Interviewer: What surface does this minibinder cover on its target, the plasmid mobilization relaxosome protein MobC from Bacteroidales?

The target sequence is: MKSPKNPNRPRGGRPPKPETERLKRRLVVCLTETDYDALCRKARVAGLVCAEYARRALARSIVRARMTPEMLTLLRQLTGMANNLNQLARMAHVAGYGRDAATLAALVDRIDTLLTRIDKLP

The 88-residue starting binder is: SEEDERYLRERQEFLAALTEIKNAAVRFHASYVRRYEAADDDDPDAAGYYKAILKMAEVIGDMAGGIINLRIRIALTEERIRRQRARQ

Computed backbone of the complex, before any changes:
């Protein structure tokens, strides 16, 4: 339903963001009053509303995960490998090698599961 | 500690998954090399076979590097746990 041809947002004001930049997911976090006040002060200094500052800080954070540079490299490699394997699975499927395609897809799903688990480590 | 052991177990699971995928990639690479070598010059699928060969070689190379790095991290973690237990 969210088609690129949906112009229901062309009224006066800011144009809608591209599909890749739309804010579609919500994350709810609770902060101490002290941390909330500090966040909003930092946002004010940066000239941003608190939500936008928080979004940018989360997108740029390198401290919140317990990832070493070696682990970040591995995650980057795994993400690229998963993409390449998905392309190979599609090529195998088109070539009539559906069993190979299914095997590759299952291994990619296993990697995605492990990546999700490590993102949730304390 | 229990946190260190969970960390080690999860890294060992990554290693097993990487090894399994590398082995599959090697098999598929060999399969696509055979198909490419058997293809006629005007086979419409030959370009696809060649692309698959190149991507799988890239995957295999990245996997080998990642596997070596992960084995090193596992070994270092095991040694740290051993030293902590010896001091307690």
């Amino acid at each position: 339903m969210k088609s690129p041809k949906n112009p229901n947002r062309p009224r006066g004001g800011r144009p809608p963001k591209p599909e890749t930049e739309r804010l579609k997911r919500r994350l709810v976090v609770c902060l101490t009053e002290t941390d909330y006040d500090a966040l909003c002060r930092k946002a004010r200094v940066a000239g941003l509303v608190c939500a936008e500052y928080a979004r940018r800080a989360l997108a740029r954070s390198i401290v919140r995960a317990r990832m070493t540079p070696e682990m970040l490299t591995l995650l980057r490699q795994l993400t690229g490998m998963a993409n390449n394997l998905n392309q190979l699975a599609r090529m195998a499927h088109v070539a009539g090698y559906g069993r190979d395609a299914a095997t590759l897809a299952a291994l990619v799903d296993r990697i995605d599961t492990l990546l999700t688990r490590i993102d949730k480590l304390p | 500690s229990e946190e260190d052991e969970r960390y080690l177990r999860e890294r060992q699971e990554f290693l097993a998954a990487l090894t399994e995928i590398k082995n599959a990639a090697v098999r598929f690479h060999a399969s696509y090399v055979r198909r490419y070598e058997a293809a006629d010059d005007d086979d419409p699928d030959a370009a696809g076979y060649y692309k698959a060969i190149l991507k799988m070689a890239e995957v295999i190379g990245d996997m080998a590097g990642g596997i070596i790095n992960l084995r090193i991290r596992i070994a270092l973690t095991e040694e740290r746990i051993r030293r902590q237990r010896a001091r307690q």

Designer: A mostly helical face, rich in leucine and methionine and bordered by polar and charged side chains. Two binder helices lie across it. All structures and binding effects here are computed, and none is measured. Each mutant is compared with the template, meaning the best design so far.

Interviewer: Rate F28R as positive, negative or null for affinity.

Designer: Negative, the prediction says. Phe28, on the binder's first helix, rests against the target's Asp100 and Leu104. Arginine might pair with the aspartate but probably suits the leucine poorly. That is inference, since the mutant cannot be placed reliably on the target.

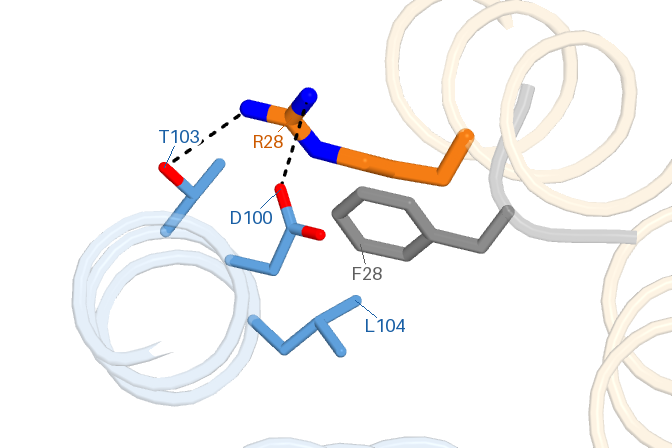
F28R, with the old side chain in gray, the new one in orange, and target Asp100, Thr103 and Leu104 in blue. Throughout, dashed lines are the polar contacts of just the one model drawn; the discussion ignores those that don't recur across predictions.

Interviewer: Does R35W make this a better binder?

Designer: No, it is predicted to be a worse one. Arg35, further along the first helix, only grazes the target's Tyr97. A bulky, rigid tryptophan may be hard to accommodate there, but no dependable model of the complex shows this.

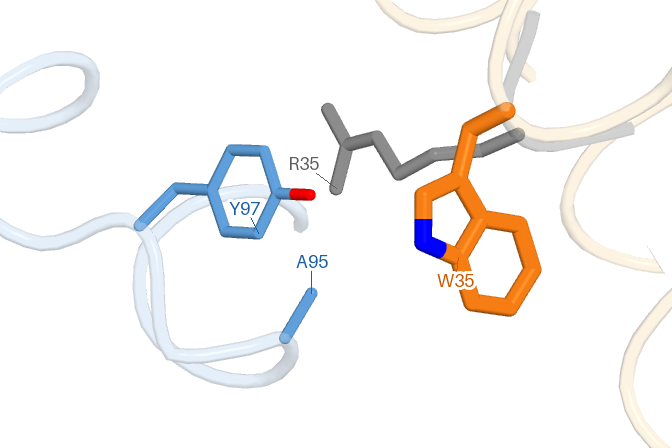
R35W laid onto the template's pose, near target Ala95 and Tyr97.

Interviewer: Does the A24G mutant bind less or more avidly than the template?

Designer: Less avidly, as computed. The methyl group of Ala24, on the first helix, sits against the target's Leu107. The mutant's binding arrangement is uncertain, but glycine removes that methyl and tends to loosen helices, and either could matter.

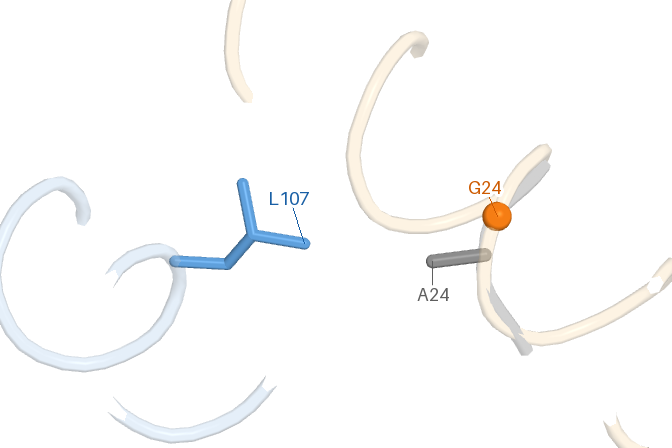
A24G superimposed on the template's pose, beside target Leu107.

Interviewer: Does M56Q make the binder stickier?

Designer: No, it is expected to be less sticky. Met56, on the binder's second helix, nestles against the target's Leu85 and Leu88. Glutamine has a similar reach, but its amide would presumably lack hydrogen-bond partners among leucines. No trustworthy bound structure emerges.

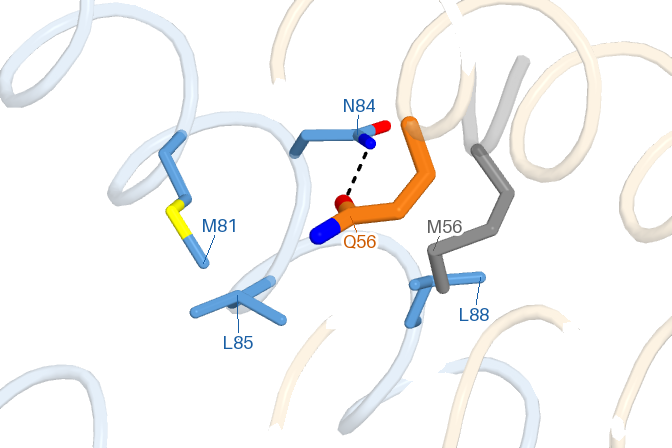
M56Q among target Met81, Asn84, Leu85 and Leu88.

Interviewer: Quick question: does F28E improve binding?

Designer: No, predicted binding is worse, and the mutant's placement is unresolved. The ring against the target's Leu104 is gone, and a negative charge beside its Asp100 may add repulsion.

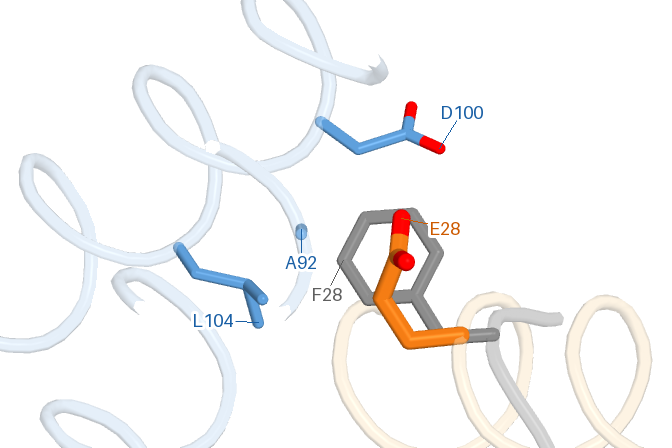
F28E overlaid on the template's pose, with target Ala92, Asp100 and Leu104.

Interviewer: In deciding what to keep, should we expect F28Y to bind worse than the template?

Designer: Yes, the prediction is worse, again without a reliable complex. Tyrosine keeps the ring and adds only a hydroxyl. Taken with arginine and glutamate, this suggests that the spot by the target's Leu104 disfavors added polarity.

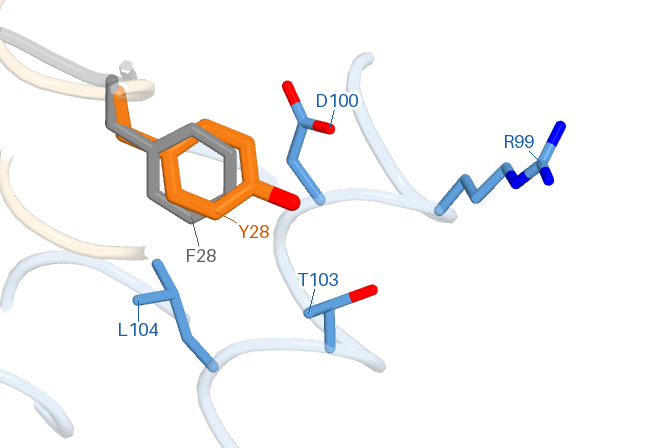
F28Y laid onto the template's pose, with target Arg99, Asp100, Thr103 and Leu104.

Interviewer: Is R35P positive, negative or null for affinity?

Designer: Most likely negative, by the calculation. The binder's Arg35 has little contact to lose, and the mutant's contacts cannot be established. Proline lacks the backbone hydrogen that a helix uses for bonding, so it may distort the first helix. The starting design remains the template.

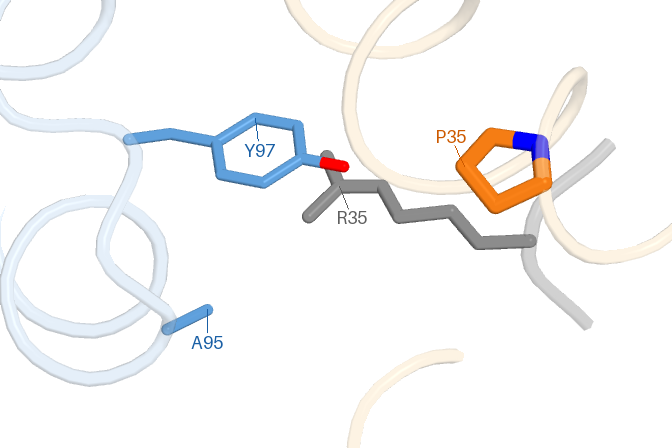
R35P superimposed on the template's pose, near target Ala95 and Tyr97.

Interviewer: Does A17E make it a better binder?

Designer: Yes, it is predicted to. Ala17, on the first helix, touches the target's Leu114. Glutamate keeps that contact and adds a salt bridge to the target's Arg110, so either its length or its charge could help. Elsewhere, binder Glu10 and Ile21 pick up target Pro122 and Leu114 respectively, while binder Phe14 leaves target Met71. This mutant becomes the template.

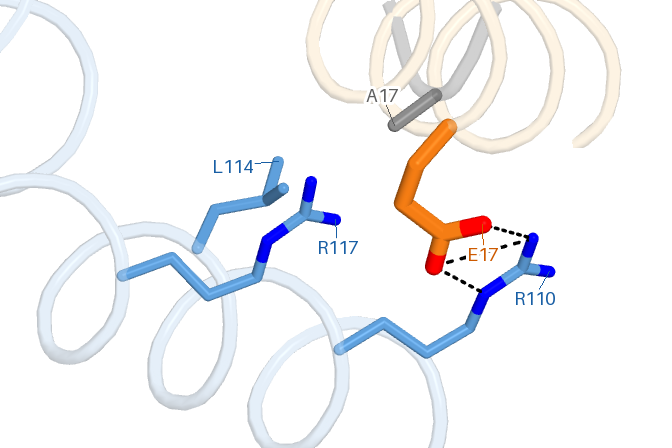
A17E, with the old binder laid onto the new pose, beside target Arg110, Leu114 and Arg117.

Interviewer: Does the D45R mutant bind less or more avidly than that template?

Designer: About equally avidly, in the model. Asp45, on the second helix, hydrogen-bonds to Tyr97 in a target loop, whereas arginine hardly meets it. The bond seems to be worth little, perhaps because water can replace it. Asp45 stays.

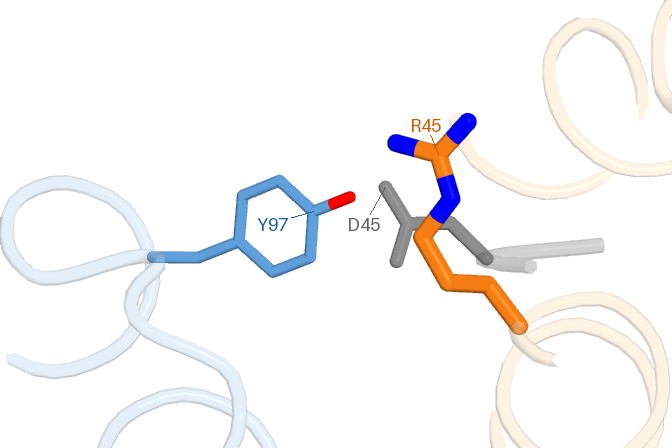
D45R next to target Tyr97.

Interviewer: Is the binder stickier with M56F?

Designer: Yes, it is predicted to be far stickier. In this template, binder Met56 leans on target Leu85, while phenylalanine meets Leu88 and Leu104. A broad nonpolar ring plausibly fills this leucine-lined space better, which also fits the setback with polar glutamine.

The surrounding contacts shift too. Binder Ile21 and Ala24 gain target Leu107, and binder Tyr49 gains target Tyr97. The binder's Glu10, Ile21 and Tyr32 lose their packing against the target's Pro122, Leu114 and Asp100, respectively. M56F is carried forward.

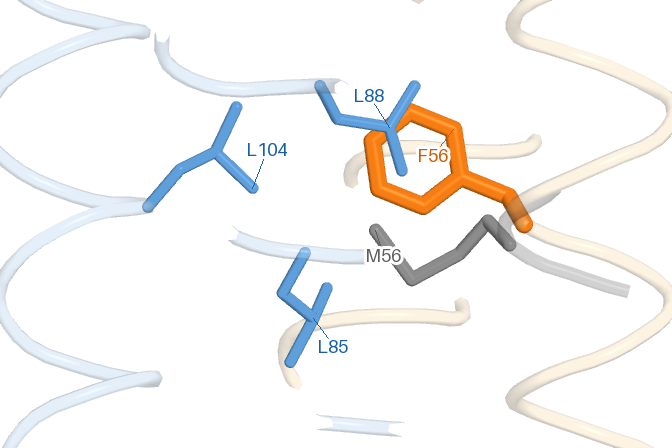
M56F among target Leu85, Leu88 and Leu104.

Interviewer: Briefly, does R11L+R73A improve binding?

Designer: Yes, computed binding goes up. On the first helix, Arg11 lies against target Leu121, and leucine instead finds Met71, a good nonpolar match. On the second, Arg73 packs and forms a salt bridge with target Glu70, while alanine only brushes Glu70 and Met71.

Binder Tyr7 also gains target Leu121, binder Glu10 a salt bridge to target Arg117, and binder Asn69 a hydrogen bond to target Gln77. Binder Phe14 and Leu18 lose target Leu74 and Leu114, respectively. Both mutations join the template, and neither can be credited alone.

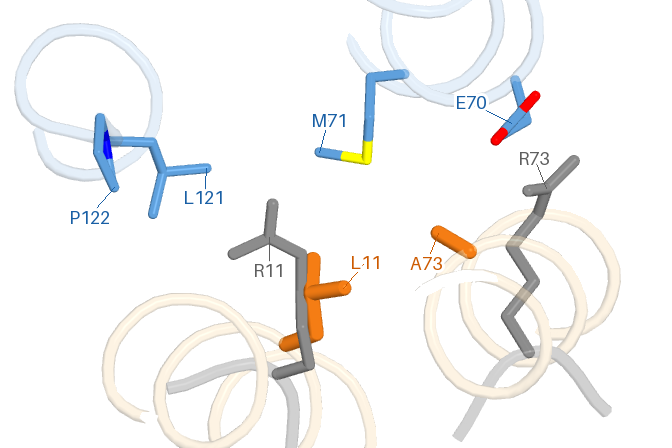
R11L+R73A with target Glu70, Met71, Leu121 and Pro122.

Interviewer: As we choose what to keep, should M63G bind worse than the template?

Designer: No, it is expected to bind better. Met63, on the second helix, presses against the target's Met81, which glycine scarcely reaches. But binder Leu18 now meets target Leu78 and Met81, and binder Val59 trades target Asn84 for Met81. Removing bulk may let these neighbors settle closer, outweighing glycine's usual cost in a helix. The template takes on M63G.

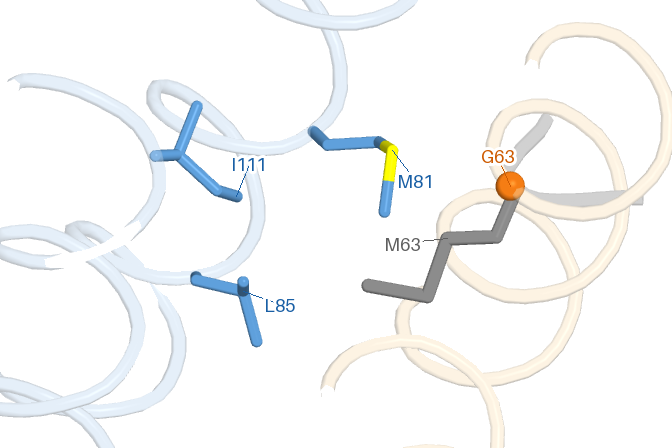
M63G with target Met81, Leu85 and Ile111.

Interviewer: How would you rate Y7R for affinity: positive, negative or null?

Designer: Most likely null, as modelled. Tyr7, early in the first helix, rests on the target's Leu121. Arginine instead lies against neighboring Pro122 and hydrogen-bonds to its backbone, apparently an even exchange. Tyr7 is retained.

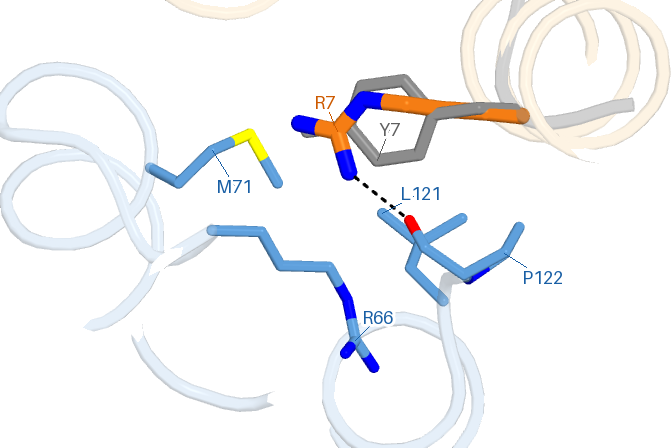
Y7R with target Arg66, Met71, Leu121 and Pro122.

Interviewer: Does F14L make for a better binder?

Designer: No, it is predicted to be about the same. Phe14, on the first helix, spans the target's Leu114, Arg117, Ile118 and Leu121, and leucine keeps Arg117 and Ile118. New contacts from binder Tyr7 to target Pro122 and binder Leu18 to target Leu114 may compensate. The template keeps Phe14.

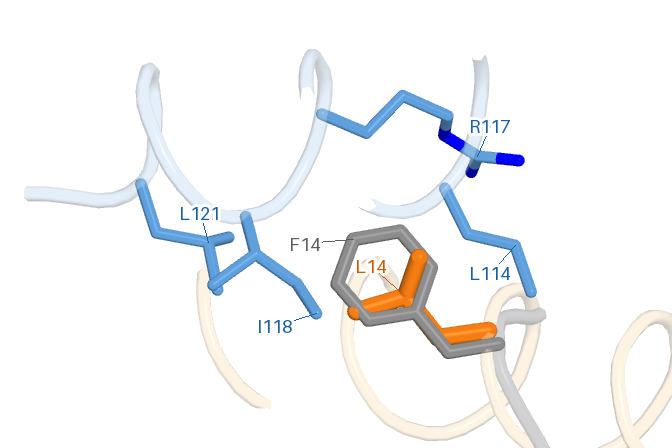
F14L with target Leu114, Arg117, Ile118 and Leu121.

Interviewer: Would the R35A mutant bind less or more avidly?

Designer: About equally avidly, by prediction. In the current template, binder Arg35 forms a salt bridge with target Asp100. Alanine makes no lasting contact, and binder Tyr32 also loses its hydrogen bond to Asp100. Those bonds appear dispensable, so tryptophan and proline, in the starting design, may have brought problems of their own. The template is unchanged.

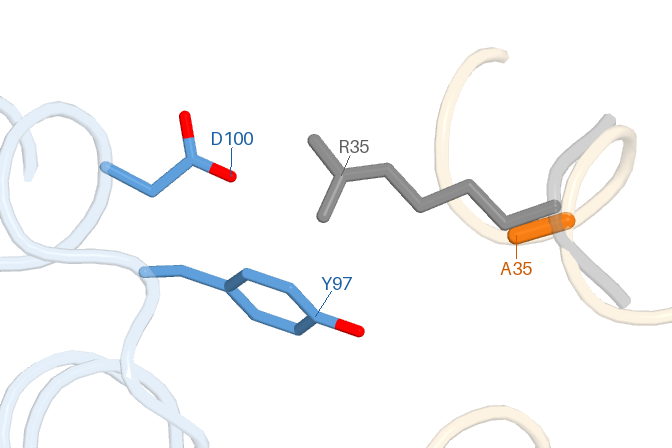
R35A near target Tyr97 and Asp100.

Interviewer: Does D62R make the binder stickier?

Designer: No, it is modelled as about equally sticky. Asp62, on the second helix, touches the target's Gln77 and Met81. Arginine keeps both, adds Gly80 and hydrogen-bonds to Gln77, while binder Val59 regains target Asn84. However, the binder's Asn69 and Gly66 backbone lose their hydrogen bonds to Gln77, so the changes may cancel. Asp62 stays.

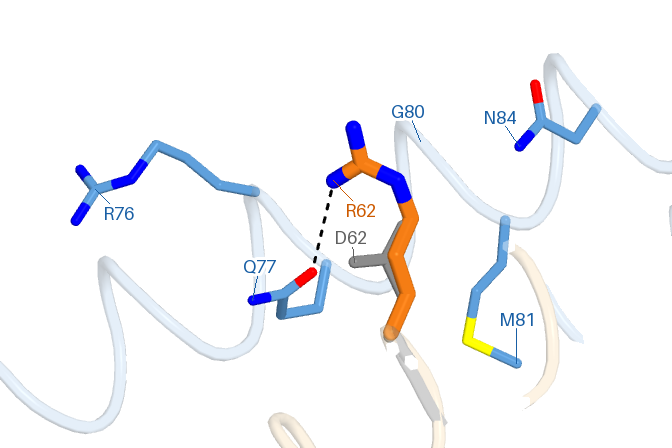
D62R with target Arg76, Gln77, Gly80, Met81 and Asn84.

Interviewer: A quick one: does E17I improve binding?

Designer: No, predicted binding stays about the same. Isoleucine gives up the salt bridge to the target's Arg110 but still touches its Leu114. Since glutamate outranks alanine and isoleucine matches glutamate, side-chain size may matter more here than charge. Glu17 remains in the template.

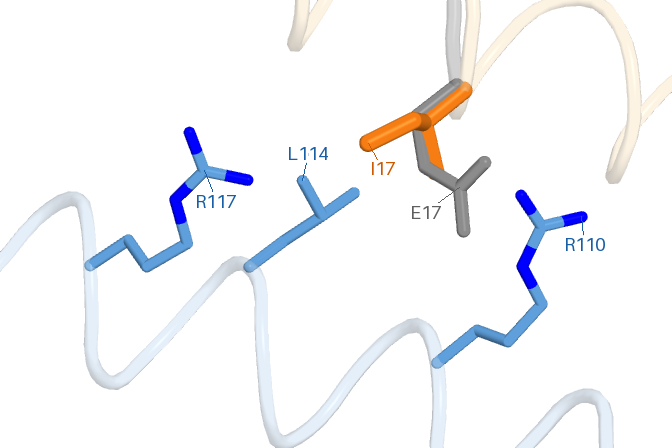
E17I beside target Arg110, Leu114 and Arg117.

Interviewer: For deciding what to keep, should I72R bind worse than the template?

Designer: No, about the same is expected. Ile72, on the second helix, lies against the target's Glu70. Arginine does likewise, with no salt bridge appearing despite the opposite charges. It is not carried forward.

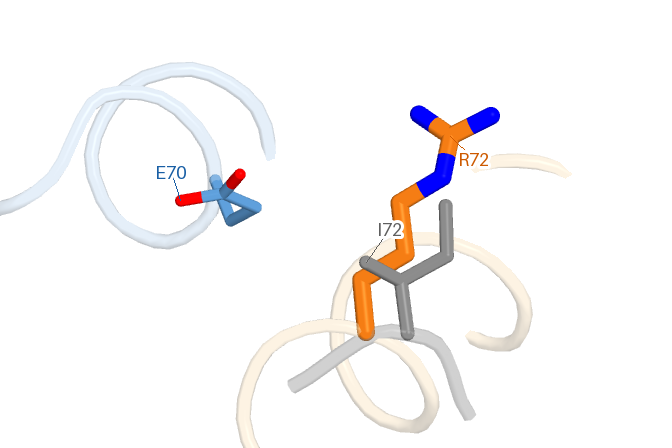
I72R beside target Glu70.

Interviewer: Which design is best overall?

Designer: The one carrying R11L+A17E+M56F+M63G+R73A. It is predicted to bind far better than the start, with a confidently modelled interface.

Its sequence is: SEEDERYLRELQEFLAELTEIKNAAVRFHASYVRRYEAADDDDPDAAGYYKAILKFAEVIGDGAGGIINLRIAIALTEERIRRQRARQ

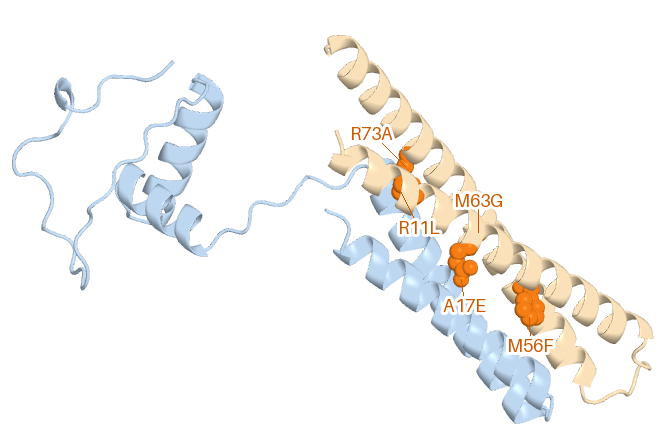
The whole final complex, with the target in pale blue, the binder in pale orange, and side chains that differ from the start as orange spheres.

Interviewer: So what does this target want from a binder?

Designer: The predictions favor a well-fitted nonpolar core. On the binder's second helix, that means phenylalanine at 56 against target Leu88 and Leu104, and glycine at 63, apparently leaving room for binder Leu18 and Val59 to reach target Met81. On the first, they favor Phe28 against target Leu104, Ile21 and Ala24 against target Leu107, something larger than alanine at 17, and phenylalanine or leucine at 14. Binder Leu11 and Ala73 are supported as a pair.

Around that core, the binder's glutamates face target Arg110 and Arg117, and its polar groups meet target Gln77, Asn84 and Gln87, though several individual polar contacts can be traded or lost with little predicted effect. The predictions argue against polar or charged side chains at binder position 28, glutamine at 56, glycine at 24, and tryptophan or proline at 35.